Reading a nanobody interface with a DUF1330 domain

The starting design is a nanobody modeled against a bacterial DUF1330 domain-containing protein. Every structure and binding effect described here is computed, not measured.

Target sequence: MSVLVLVQGNPKPDKAEILQQYQQVARAVIGKHGGQPVARGSGIGSLHGAHKWQVGIVIRFPDEASVRAWYADPDYQKVLPLRDQAYGEGELEITMFQE

Starting nanobody: QVQLQESGGGLVQAGGSLRLSCAASGNTDNISSVGWYRQAPGKERELVASIINDGSTNYADSVKGRFTISRDNAKNTVYLQMNSLKPEDTAVYYCAALVFDYSSGNFDFLHVYTYWGQGTQVTVSS

Structure prediction before any mutation:
Amino acid sequence: MSVLVLVQGNPKPDKAEILQQYQQVARAVIGKHGGQPVARGSGIGSLHGAHKWQVGIVIRFPDEASVRAWYADPDYQKVLPLRDQAYGEGELEITMFQE
Amino acid sequence: QVQLQESGGGLVQAGGSLRLSCAASGNTDNISSVGWYRQAPGKERELVASIINDGSTNYADSVKGRFTISRDNAKNTVYLQMNSLKPEDTAVYYCAALVFDYSSGNFDFLHVYTYWGQGTQVTVSS
């Protein structure tokens, strides 16, 4: 069954260009593996828990194998250094949920 | 478009305090985070502290416990309270804002921009 991927992140204020470069590739590879964005939002606060997020994105994939194929794709893996520059340690979480 | 104006820099003796302000104007509704950066002579610009729209903060190890970033949303202003200042805190301090332009209605982050202020000098004498 389809899998939801939750992306929650706090990109650094000075890294807009790096974020754009990463996202251009990430979007293409997500699409190649059947991922379809279904929701996005700006953080407006936390109702419970310590962590607060600037951005949230929900992406639906056909199955878990497709998610793992996206994440393992060499084209996606090559831009992980850009992702790491755009986000700080512990400032990006990408999680999967079975629908 | 966002314009940022820093203020509050100056000369202060070691152990003293200063409060920097970063006032934002223009299309400020889409600011997702603001950061204070500093650059000392001969060094690379470095993050000092940042704050996101929902209030989470981050600090460089060198300033933890001494500096506090905060925000007044009614004034569109972010502050950096700097206590227990040391000569090594001497630098030009800049604020930067990360802005997402969601007006295109798209899902991606291709329309994201960083805006910088002009900088304010902080000098800490021994």

Numbering runs sequentially along each chain, not by an antibody scheme. The binder's CDR3 lies across the target's helical residues Ala16 to Arg27 and the strand from Pro37 to Arg40. CDR1 and CDR2 meet target Lys52 to Gln54, while framework residues reach a target loop at Asp14. Every replacement is in the binder, and each mutant is built on the running best, initially this design.

With Thr28Ile + Ile52Phe in place, the binder is predicted to underperform the running best by far. Thr28, in CDR1, has no steady contact, whereas Ile52, in CDR2, nestles against target Asn10, Lys52, Trp53 and Gln54. The mutant cannot be placed reliably. A ring may be too bulky here, though either replacement could be responsible.

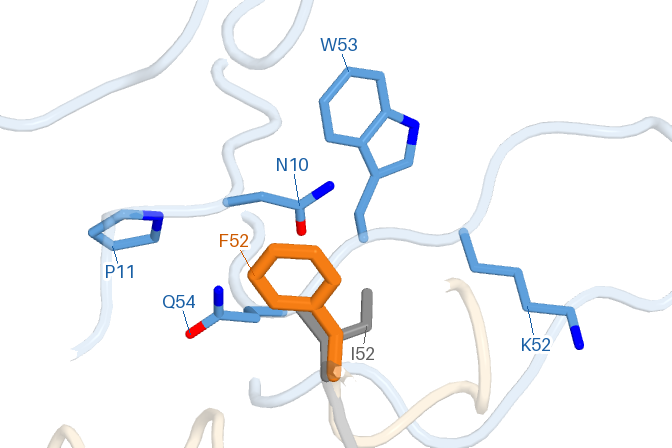
Ile52Phe overlaid on the earlier pose near target Asn10, Lys52 and Gln54, with the old side chain gray, the new orange and target residues blue. In every panel, a dashed line is a polar contact in that particular model; the text goes by what most predictions agree on, which may be fewer bonds.

The binder is next altered by Val34Met + Phe107Gln, and its predicted grip loosens greatly. Val34, in CDR1, only grazes target Pro13, but Phe107, in CDR3, covers target Pro37, Ala39 and Arg40. No dependable pose emerges. Polar glutamine is probably a poor substitute for a flat, nonpolar ring on this strand.

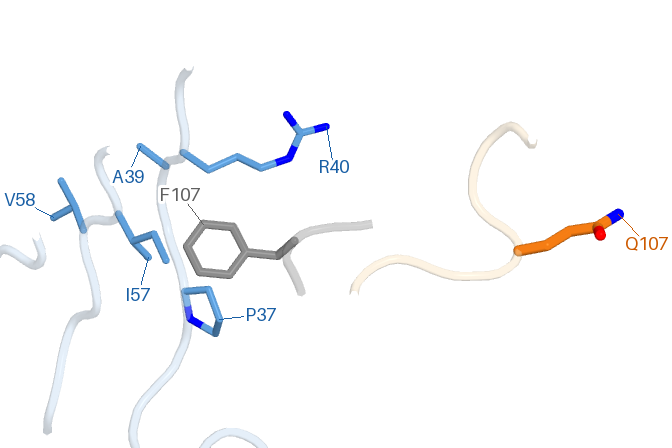
Phe107Gln overlaid on the earlier pose beside target Pro37, Ala39 and Arg40.

Against the target, Ser50Phe + Asp54Ala is predicted to perform better than the running best. Both sit in CDR2. Phe50 keeps serine's contact with target Pro13, and aromatic rings generally pair well with proline. Ala54 still touches target Lys52 but gives up aspartate's backbone hydrogen bond to it and the contact with target Gly45. Binder Tyr37 now also reaches target Pro13. Better burial of that proline may explain the gain, as may removing a charge. Both replacements are carried forward.

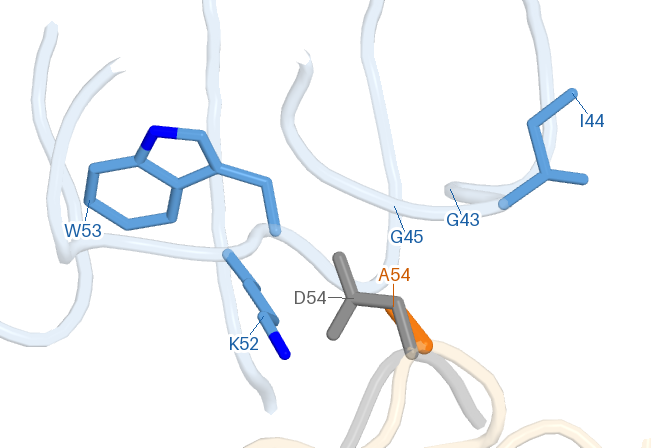
Asp54Ala near target Gly43, Gly45 and Lys52.

For Gly55Trp + Phe107Arg, predicted affinity is far lower than for the running best. Gly55, in CDR2, brushes target Lys52, and Phe107 rests on target Val38, Ala39 and Arg40. The new arrangement is uncertain, but arginine could repel target Arg40, and tryptophan could strain a turn suited to glycine.

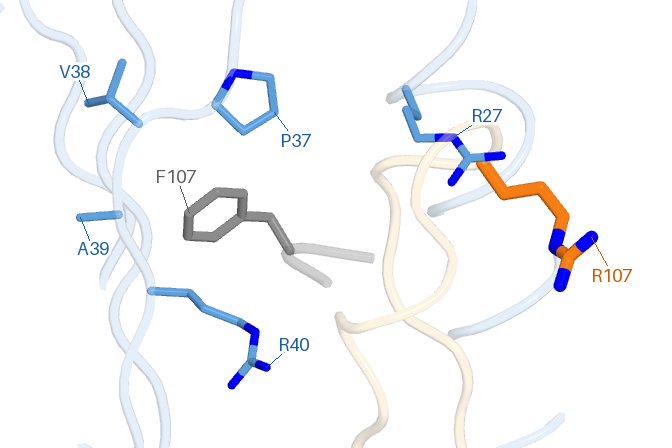
Phe107Arg overlaid on the earlier pose near target Arg27, Ala39 and Arg40.

Modeling Gly35Ala + Ala54Lys suggests severely impaired binding, with no trustworthy placement. Gly35, in CDR1, lies just within reach of target Pro13, where even a methyl group might intrude. Lys54 would put a positive charge beside target Lys52, which alanine contacts without that penalty.

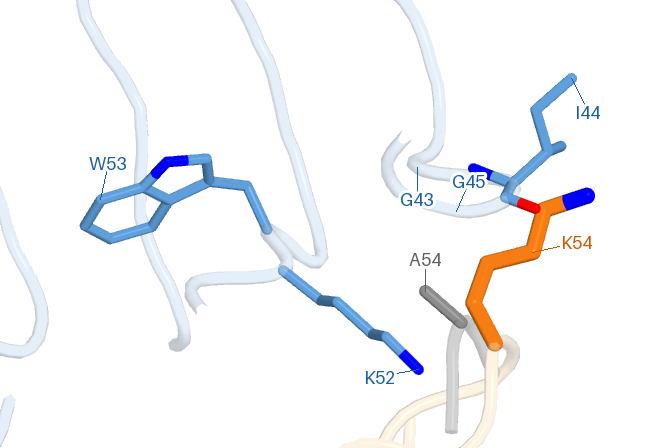
Ala54Lys overlaid on the earlier pose near target Gly45 and Lys52.

Given Ser32Pro + Thr114Ile, predicted binding drops sharply and the pose becomes unreliable. Ser32, in CDR1, hydrogen-bonds to target Gln54. Thr114, in CDR3, hydrogen-bonds to the backbone of target Pro13 and Ala16 and touches target Asp14. Both replacements remove a hydroxyl, plausibly leaving those polar partners unsatisfied.

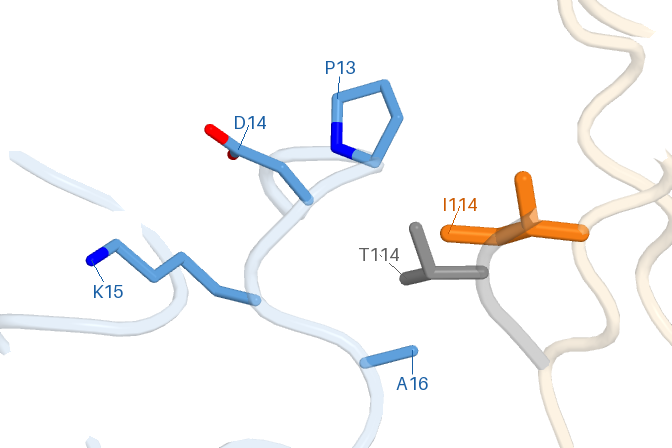
Thr114Ile beside target Pro13, Asp14 and Ala16.

With Gly35Met + Ser56Gln, the binder is expected to fall far short of the running best. Both side chains grow, one beside target Pro13 and the other in CDR2, where Ser56 leans on target Lys52. Crowding is plausible, but the model is too uncertain to show it.

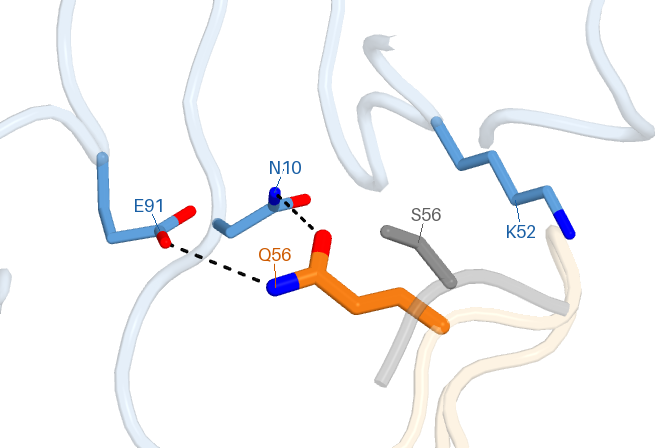
Ser56Gln near target Asn10, Lys52 and Glu91.

Altering CDR3 by Leu98His + Tyr113Asp loosens the predicted grip greatly. Leu98 fits among target Pro11, Pro13 and Ala16, whereas histidine retains only Pro13. Asp113 loses tyrosine's slight contact with target Ala16 and Gln20. The binder shifts, bringing its Leu47 onto target Pro13 and Asp14 but breaking the hydrogen bonds from its Ser32 and Ser33 to target Gln54. Histidine probably suits this nonpolar hollow less well than leucine.

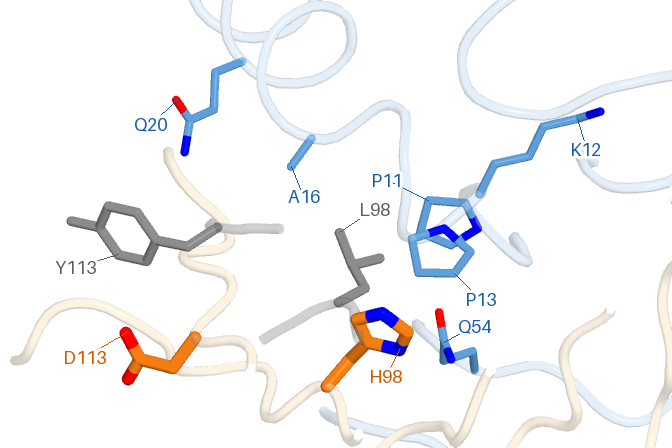
Leu98His + Tyr113Asp near target Pro11, Pro13, Ala16 and Gln20.

The Leu98Phe + Thr114Ile mutant performs far worse than the running best in prediction, and its position is unresolved. Phenylalanine is nonpolar but may be the wrong shape for the hollow between the target's prolines. Isoleucine again lacks threonine's hydroxyl for bonding to the target backbone, so the ring alone cannot be blamed.

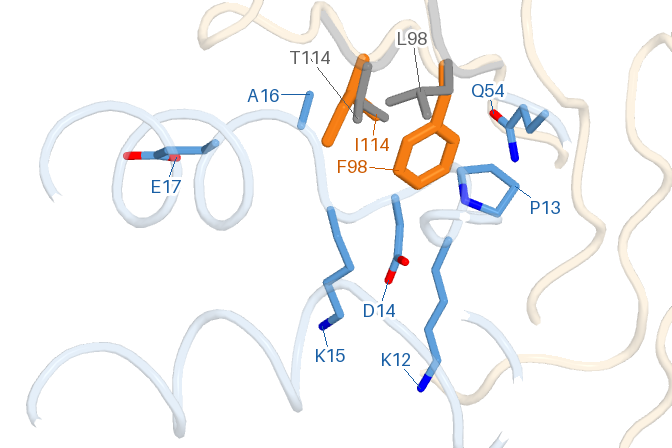
Leu98Phe + Thr114Ile overlaid on the earlier pose beside target Pro13, Asp14 and Ala16.

For Ala96Met + Phe100Tyr, both in CDR3, computed affinity is much lower, and no convincing complex forms. Ala96 skims target Pro13, while Phe100 sits against target Leu19 and Val55. Methionine might crowd the proline, and tyrosine might bury a hydroxyl without a partner.

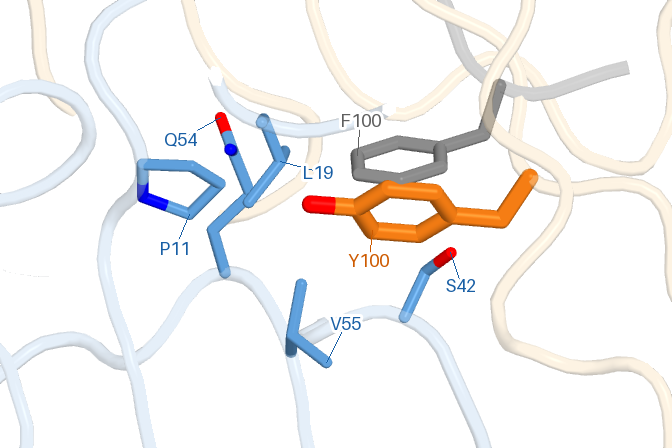
Phe100Tyr near target Pro11, Leu19 and Val55.

The model of Gly35Ser + Asn58Ser indicates heavily impaired binding and an uncertain pose. Serine adds bulk at position 35, next to target Pro13. At position 58, in CDR2, it may be too short to keep asparagine's hydrogen bond to target Glu91.

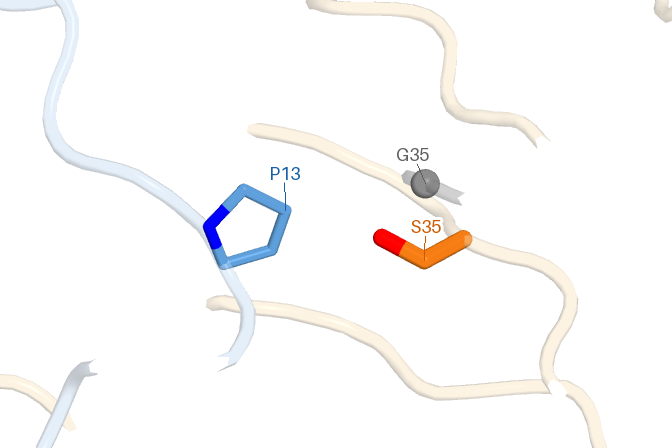
Gly35Ser beside target Pro13.

Given Ile52Val + Phe109Trp, predicted binding rises. In CDR3, Phe109 touches target Gln23, Arg40 and Ile57. Tryptophan keeps Gln23 and Ile57, leaves Arg40, and adds Arg27, Ile30 and Pro37, apparently filling the space between helix and sheet more fully. The smaller Val52 retains target Asn10 and Gln54 but releases Lys52 and Trp53. The binder's Ser32 and Ser33 lose their hydrogen bonds to target Gln54, while its Asn53 and Ala54 gain backbone hydrogen bonds to that residue, perhaps because valine lets CDR2 settle closer. The two contributions cannot be separated, and this mutant becomes the running best.

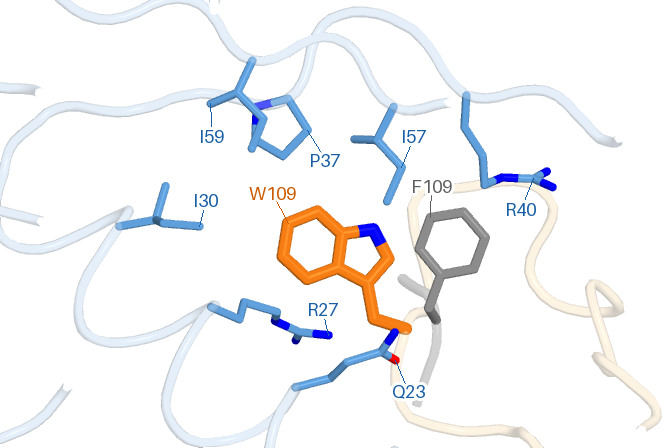
Phe109Trp among target Gln23, Arg27, Ile30, Pro37 and Ile57.

With Ala54Asp + Tyr102Phe, the binder is predicted to trail the running best badly. Ala54 fits against target Gly43, Lys52 and Gln54, whereas the restored aspartate only skirts target Gly45 and Lys52. The backbone hydrogen bonds from binder positions 53 and 54 disappear, as does the bond from binder Asn58 to target Glu91. In CDR3, Phe102 keeps target Arg40 and adds Gly41 and Ser42, and binder Asp108 gains a salt bridge to target Arg27. These gains seem not to offset the disturbance of CDR2.

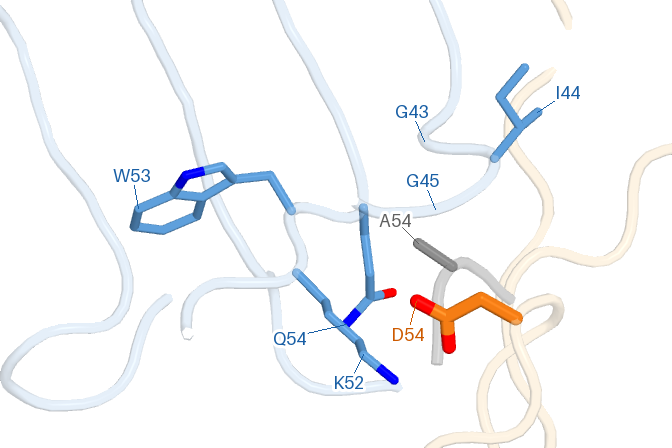
Ala54Asp near target Gly45, Lys52 and Gln54.

Changing the binder by Ser33Thr + Phe50Val greatly weakens its predicted hold. Ser33, in CDR1, is only marginally in contact with the target, whereas threonine hydrogen-bonds to the backbone of target Pro11 and meets Pro13 and Gln54. Val50 still touches target Pro13, presumably covering less than the ring does. Binder Ala54 loses its packing against target Gly43, Lys52 and Gln54, so a local gain may come at a cost elsewhere.

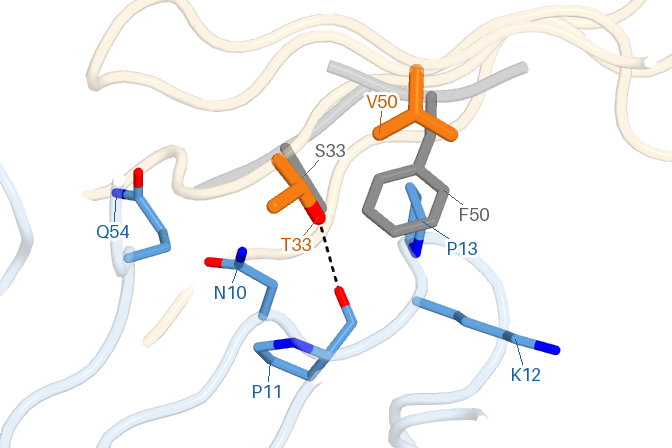
Ser33Thr + Phe50Val near target Pro11, Pro13 and Gln54.

Against the target, Ser32Gly + Gly35Ser is predicted to fare far worse than the running best, with no secure placement. The original residues make only glancing contacts, with target Gln54 and Pro13 respectively, which explain little. Still, every side chain tried at position 35 accompanies a large loss, hinting at a lack of room.

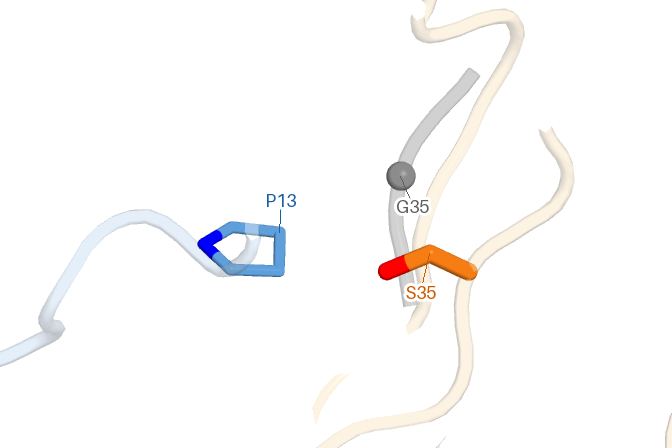
Gly35Ser next to target Pro13.

For Tyr102Phe + Thr114Met, expected affinity is far lower and the pose is doubtful. Phe102 keeps the ring that lies against target Arg40, dropping only the hydroxyl. Methionine, like isoleucine, cannot reproduce threonine's side-chain hydrogen bonding near target Pro13 and Ala16, making it the likelier cause.

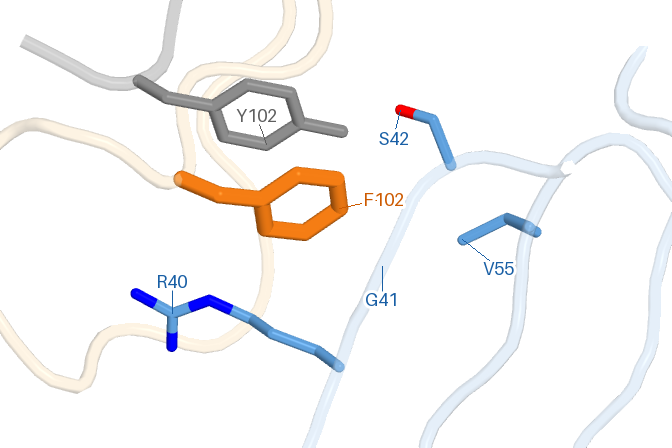
Tyr102Phe near target Arg40, Gly41 and Ser42.

In the model, Leu98Phe + Phe100Asp impairs binding severely and leaves the binder without a credible position. Phenylalanine may again fit poorly among target Pro11, Pro13 and Ala16. Aspartate would place a charge against target Leu19 and Val55, where shedding its water is costly.

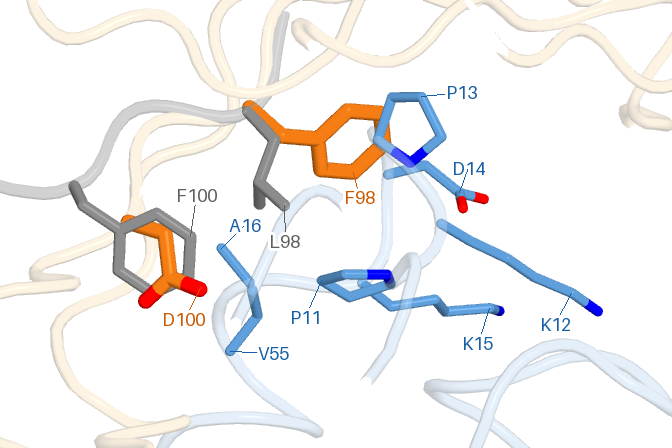
Leu98Phe + Phe100Asp overlaid on the earlier pose near target Pro13, Ala16 and Val55.

The best design overall carries Ser50Phe + Ile52Val + Asp54Ala + Phe109Trp. It is predicted to bind far better than the start, with moderate confidence in the modeled interface.

Final nanobody: QVQLQESGGGLVQAGGSLRLSCAASGNTDNISSVGWYRQAPGKERELVAFIVNAGSTNYADSVKGRFTISRDNAKNTVYLQMNSLKPEDTAVYYCAALVFDYSSGNFDWLHVYTYWGQGTQVTVSS

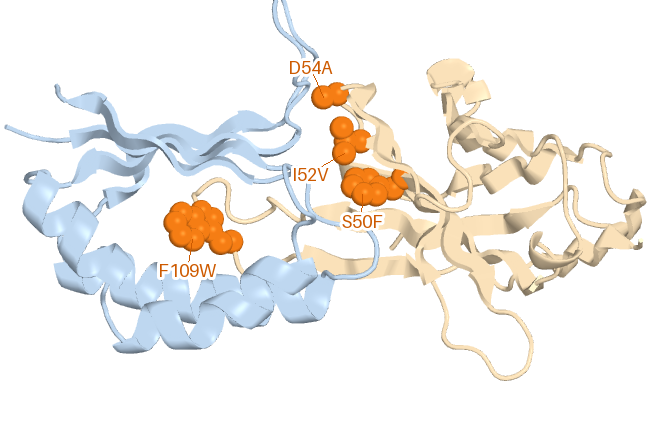
The final complex, with the target pale blue, the binder pale orange and side chains that differ from the start as orange spheres.

Because replacements come in pairs, each preference is an inference. Around target Pro13, the predictions favor a close nonpolar fit from binder Phe50 and Leu98, with Gly35 left small. Binder Thr114 and Tyr37 supply hydrogen bonds to the same stretch of target. Across the target's helix and sheet, the predictions favor aromatic side chains: binder Phe100 against Leu19 and Val55, Phe107 and Tyr102 by Arg40, and Trp109 reaching Ile30 and Ile57. Near target Gln54, they favor compact, uncharged binder residues, Val52 and Ala54, with backbone hydrogen bonds from CDR2 and with binder Asn58 bonded to target Glu91.

The predictions argue against added bulk at binder positions 35 and 52, a ring at 98, charge at 54, more polar side chains at 100 or 107, and loss of the hydroxyl at 114.